Engineer: A tyrosine sits among leucines and charged side chains on this target, the TusC homolog from Vibrio. Here are the sequences.

Target: MSKIAFVFRSHPHSTACGREGLDALLAASAYSEELQVFFLGNGVTQLISGQDTTGIYSRDYLPAFRLMELYDIENVLICQSSMQEYGLSPDDLLIQGVILPRAEIGARLSECHKVITF

Starting binder: SIRAEVRRVLRLIDRRLARLERIVDRGFRRYADEVDEVGRAYRRTRAAVVDAYLDNPRRYTDDQVERAFRRLVDAVRAFRRLERRVLREVRNQ

Where do they meet?

Analyst: That tyrosine is the target's Tyr71. The binder's first and third helices cover it and nearby Pro63, Leu67 and Leu70, with salt bridges around the edges. Every structure and outcome here is computed, and none is measured in an assay.

Engineer: Each step tests binder swaps against the baseline, the best design so far. Would you expect R8I+V76F to loosen the hold?

Analyst: No, the predicted hold is about the same, so the baseline stays. Binder position 8 still just grazes the target's Tyr71, and Phe76 rests on the target's Leu70 as valine does. The binder's Arg80 loses its contacts, but Arg16 gains a salt bridge to the target's Asp72, perhaps compensating.

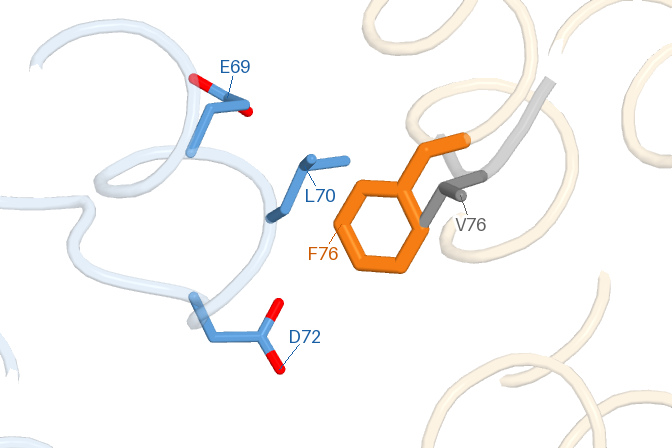
V76F near the target's Glu69, Leu70 and Asp72, with the old side chain gray, the new one orange and target residues blue. Each close-up shows one of several predicted models, with close polar atoms joined by dashes; the discussion ignores those that don't recur across predictions.

Engineer: Would V9P+E66D hurt the grip?

Analyst: No, binding should hold steady, and neither swap is kept. The binder's Pro9 retains the target's Tyr71 but loses Leu70. Its Asp66 preserves the salt bridge to the target's Arg66 and adds packing on Leu62. Proline usually strains a helix, so a loss and a gain may be cancelling.

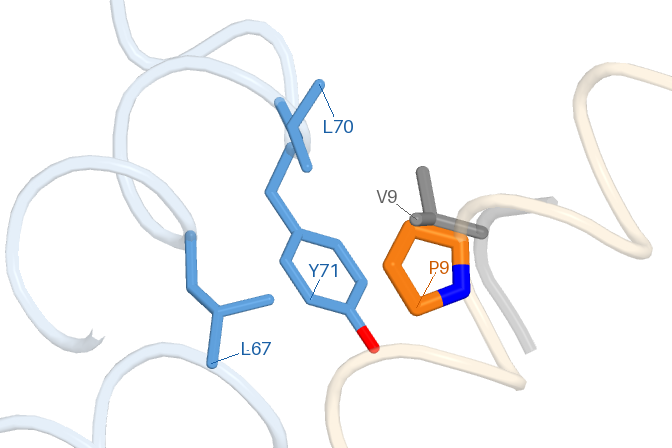
V9P near the target's Leu67, Leu70 and Tyr71.

Engineer: Is V6L+R8L+F69L enhancing, neutral or detrimental for affinity?

Analyst: Detrimental in the prediction, so it is dropped. Binder positions 6 and 8 keep their partners. The binder's Phe69 spans the target's Pro63, Arg66 and Leu70, whereas leucine misses Leu70. Lost coverage is a plausible cause, though three swaps share the result.

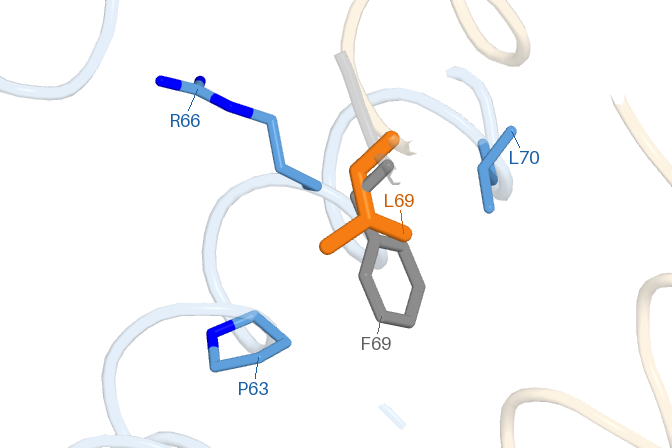
F69L near the target's Pro63, Arg66 and Leu70.

Engineer: I wonder whether R3E+V9I makes a weaker binder.

Analyst: Not weaker; it is predicted to be stronger and becomes the baseline. Binder position 3 reverses charge, trading a salt bridge with the target's Asp60 for one with Arg19. The binder's Ile9 keeps valine's packing on the target's Leu70 and Tyr71. The pose also shifts: the binder's Ile2 leaves the target's Asp60, Ala64 and Leu67 for Arg19 and Leu22, while Ser1 makes a backbone hydrogen bond to the target's Asp23. This seating may suit the first helix better, but neither swap can claim it alone.

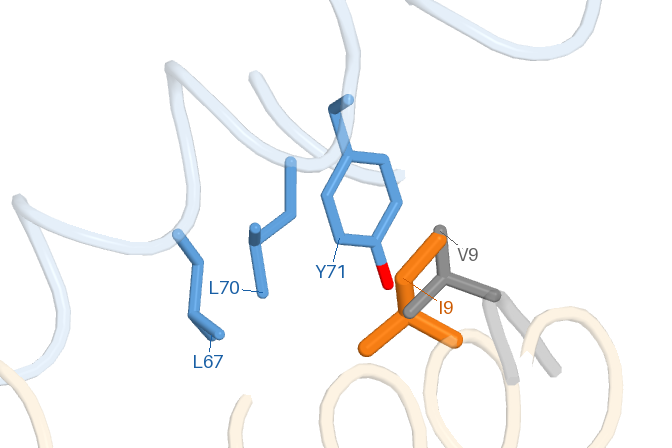
V9I near the target's Leu67, Leu70 and Tyr71.

Engineer: How does E66D by itself rank against that baseline?

Analyst: Above it in predicted binding, so it is carried forward. In the shifted pose, the binder's Glu66 reaches the target's Ser49, Gly50, Pro63 and Leu94. Aspartate, one carbon shorter, keeps only Pro63 of those and forms a salt bridge with the target's Arg66. One well-placed charge pair seems to outweigh several scattered contacts. Earlier, glutamate already had that bridge, which may be why the swap showed no benefit alongside V9P.

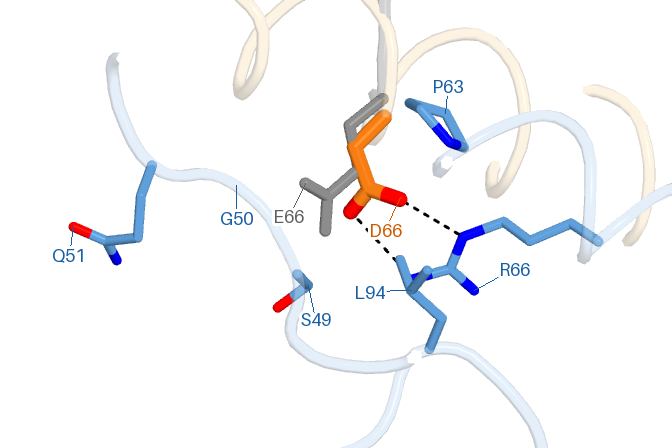
E66D near the target's Ser49, Gly50, Pro63, Arg66 and Leu94.

Engineer: So if I introduce V6Y+D62E+V73P, does binding go down?

Analyst: Yes, predicted binding drops sharply, with no reliable placement of the binder, and the baseline stands. The binder's Val6 and Asp62 make only glancing contacts, but Val73 lies against the target's Arg66, Glu69 and Leu70. Proline there could distort the third helix, though a bulky tyrosine at binder position 6 might also crowd the interface.

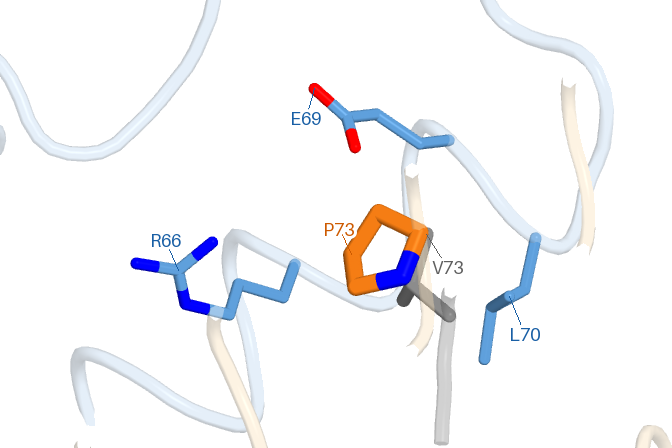
V73P near the target's Arg66, Glu69 and Leu70.

Engineer: Should L12I+R80K loosen the hold?

Analyst: No, the modelled hold is essentially unchanged, and the pair is left behind. Binder position 12 has no consistent partner either way. At binder position 80, lysine repeats arginine's salt bridge to the target's Asp72 and its hydrogen bond to the Leu70 backbone, adding one to the Glu69 backbone. Either positive side chain appears to serve.

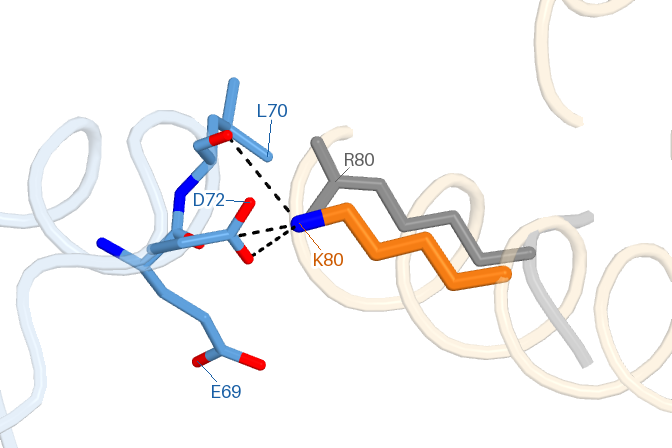
R80K near the target's Glu69, Leu70 and Asp72.

Engineer: Would E5Q+R8K+F69Q hurt the grip?

Analyst: Yes, it should weaken binding greatly; no dependable complex emerges, so we discard it. In the baseline, the binder's Glu5 hydrogen-bonds to the target's Tyr71 and packs on Leu26, while Arg8 only skims that area. The binder's Phe69 covers the target's Pro63, Ala64, Arg66 and Leu67. Polar glutamine seems a poor cover for that largely nonpolar patch, but the other swaps may contribute.

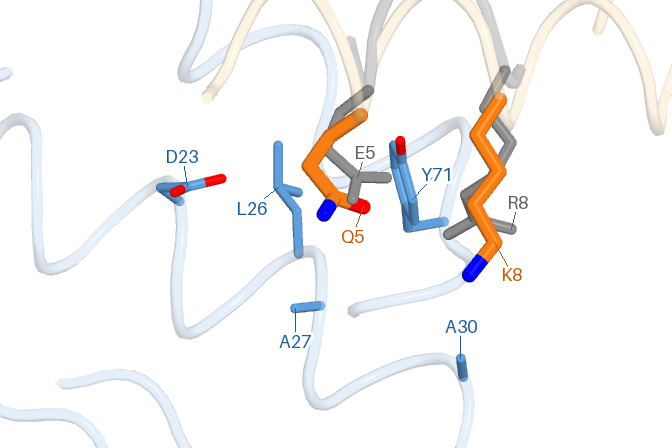
E5Q and R8K near the target's Asp23, Leu26, Ala27, Ala30 and Tyr71.

Engineer: How would you classify I2M+F69L+L72K?

Analyst: Strongly detrimental to predicted affinity, with no trustworthy pose, so the baseline remains. The binder's Ile2 nestles against the target's Arg19, Leu22, Asp23 and Tyr61, where flexible methionine may fit less well. The Phe69 ring goes again, and a charge replaces the binder's Leu72 at the fringe of the target's Leu70. Any of these could matter.

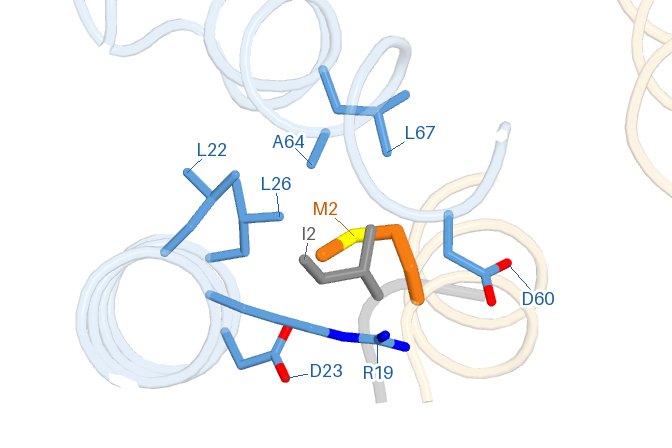
I2M near the target's Arg19, Leu22, Asp23, Leu26 and Leu67.

Engineer: Can you tell me whether T45S makes a weaker binder?

Analyst: Not weaker, just equivalent in the prediction, and it is not adopted. Binder position 45 lies on the second helix without a lasting target contact before or after, so losing a methyl group probably matters little.

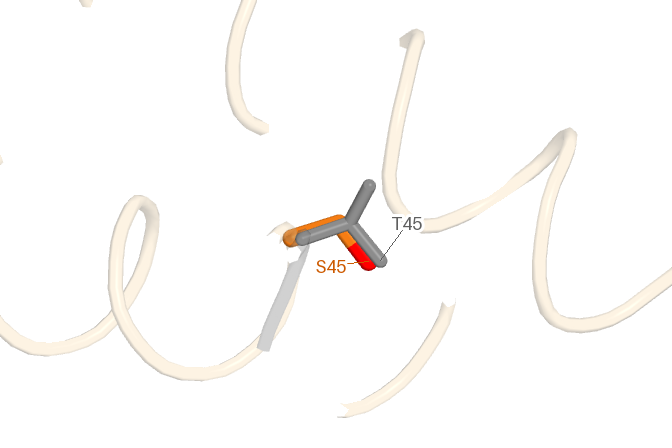
T45S, with no target residue close enough to be drawn.

Engineer: Where does E5L+R77F rank?

Analyst: Far below the baseline in computed binding, without a credible pose, so it is set aside. Leucine cannot make the side-chain hydrogen bond from the binder's Glu5 to the target's Tyr71. Phenylalanine cannot replace the salt bridge from the binder's Arg77 to the target's Glu69. These spots apparently need polar partners, though the two losses cannot be separated.

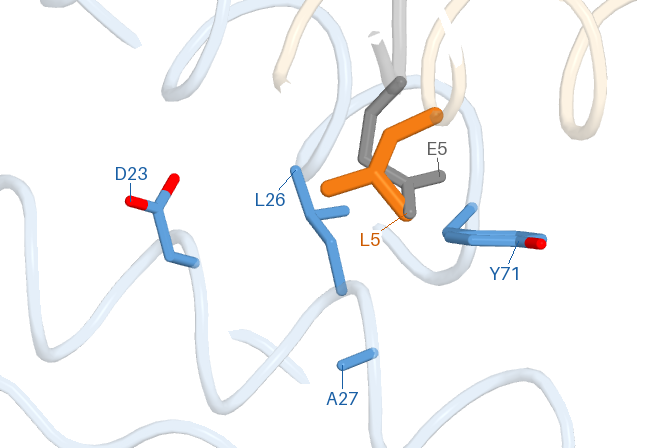
E5L near the target's Asp23, Leu26, Ala27 and Tyr71.

Engineer: If I introduce only V6L, does binding go down?

Analyst: No, it is expected to hold steady, and the baseline keeps valine. The binder's Val6 brushes the target's Leu67 and Tyr71, while the longer leucine packs properly against Leu67. That added contact brings no clear gain by itself.

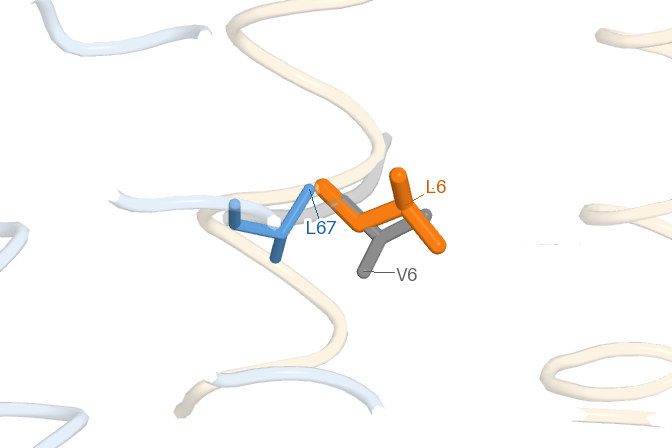
V6L beside the target's Leu67.

Engineer: Would you expect R70D+R77K to loosen the hold?

Analyst: Yes, it loosens in the model, so neither is kept. The binder's Asp70 adds a salt bridge to the target's Arg66, where arginine simply packs, and Lys77 preserves the bridge to the target's Glu69. Those contacts look favorable and do not explain the decline.

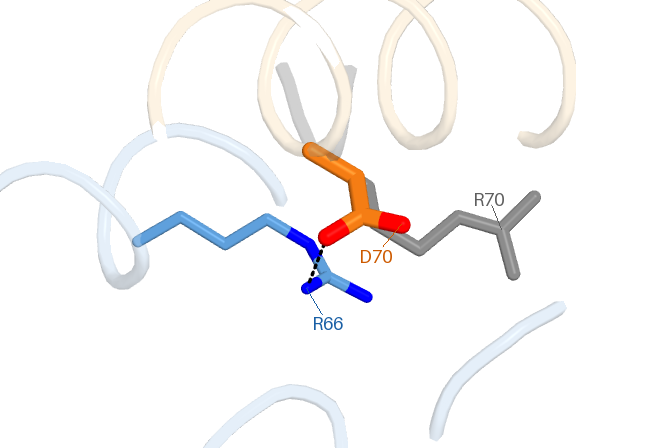
R70D beside the target's Arg66.

Engineer: Would E5D+D66N+R77A hurt the grip?

Analyst: Yes, predicted binding weakens severely and the placement becomes uncertain, so the baseline holds. A shorter acid at binder position 5 may fall short of the target's Tyr71. The binder's Asn66 and Ala77 lack the charges that pair with the target's Arg66 and Glu69. Three polar links are at risk together.

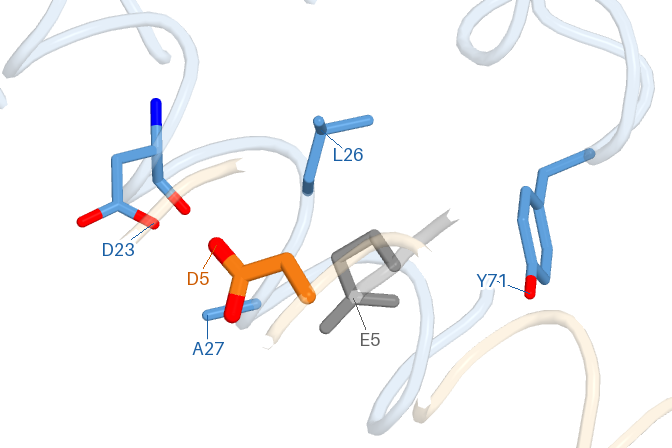
E5D near the target's Asp23, Leu26, Ala27 and Tyr71.

Engineer: Is E3R+A18D enhancing, neutral or detrimental?

Analyst: Detrimental, as computed, and we drop it. The binder's Glu3 pairs with the target's Arg19, but the restored arginine finds no stable partner. Binder position 18 has none before or after. The lost salt bridge is the likelier cause, although aspartate could also unsettle the first helix.

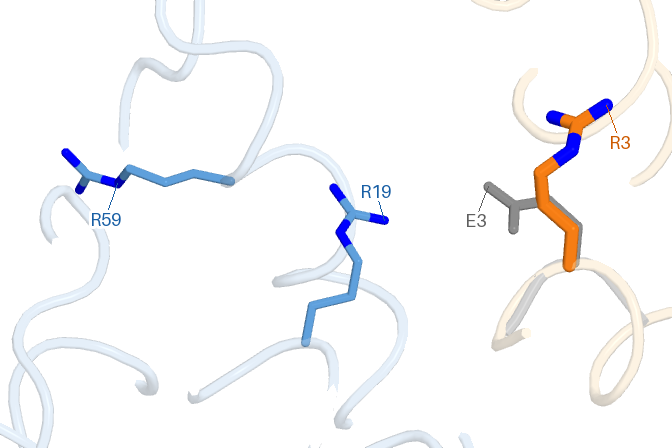
E3R near the target's Arg19 and Arg59.

Engineer: I wonder whether V6L+D62S+D63R weakens the binder.

Analyst: It is predicted to be stronger, in fact, and all three swaps enter the baseline. The binder's Leu6 again meets the target's Leu67. Where two binder aspartates only skim a target loop, Ser62 now hydrogen-bonds to the target's Thr53 and Asp60, and Arg63 packs on the target's Gly50. Removing negative charge near the target's Asp52 and Asp60 may help too. Since V6L alone is neutral, the gain probably involves one or both of the other swaps.

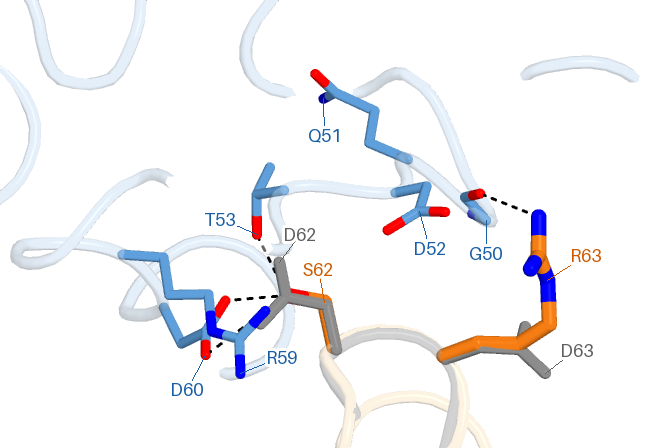
D62S and D63R near the target's Gly50, Gln51, Asp52, Thr53, Arg59 and Asp60.

Engineer: How does R8L rank against this baseline?

Analyst: Far below it in predicted binding, so arginine stays. The binder's Arg8 lightly touches the target's Leu26 and Tyr71, and leucine grazes only Tyr71. The binder's Arg80 also loses a hydrogen bond to the target's Glu69 backbone. Such small changes do not explain so large a fall, especially as R8I+V76F is tolerated in the starting design.

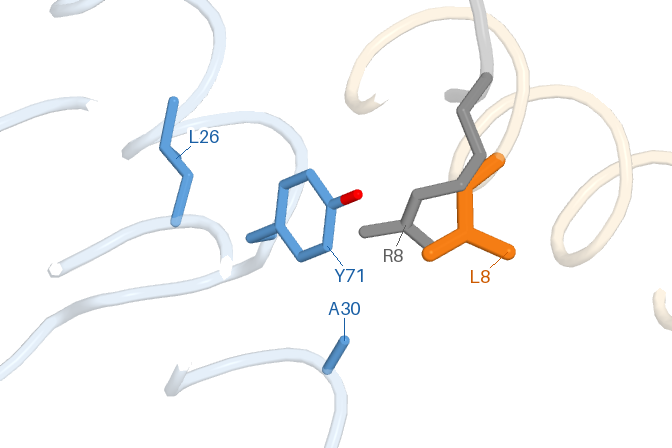
R8L near the target's Leu26, Ala30 and Tyr71.

Engineer: Which design is best overall?

Analyst: The one carrying R3E+V6L+V9I+D62S+D63R+E66D. It has a confidently modelled interface and ranks far above the start in predicted binding.

Final binder: SIEAELRRILRLIDRRLARLERIVDRGFRRYADEVDEVGRAYRRTRAAVVDAYLDNPRRYTSRQVDRAFRRLVDAVRAFRRLERRVLREVRNQ

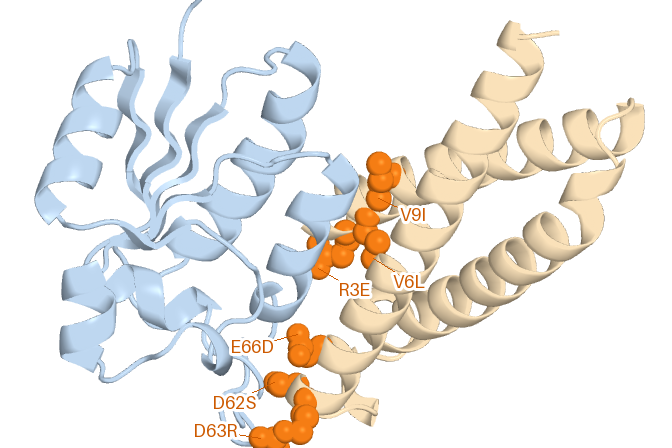
The final complex, with the target pale blue, the binder pale orange and the side chains that differ from the start as orange spheres.

Engineer: What does this target want from a binder?

Analyst: The predictions favor a nonpolar center. The binder's Ile2, Leu6 and Ile9 cover the target's Leu22, Leu67 and Tyr71. Its aromatic Phe69 spans the target's Pro63 to Leu67, and Val73 and Val76 meet the target's Leu70.

Around that, they favor matched polar partners: binder Glu5 for the target's Tyr71, a short acid at binder position 66 for the target's Arg66, and positive charges at binder positions 77 and 80 for the target's Glu69 and Asp72. Ser62 with Arg63 on the binder suits the target's Gly50 to Asp60 loop. Binder Glu3 belongs to the favored set too, though its bridge to the target's Arg19 is not evident in the final model.

They argue against leucine at binder position 8, despite its slight contact. Replacing the binder's Glu5 or Phe69, stripping the charge from Arg77, or putting proline at 73 also looks risky, though that evidence comes only from combined swaps.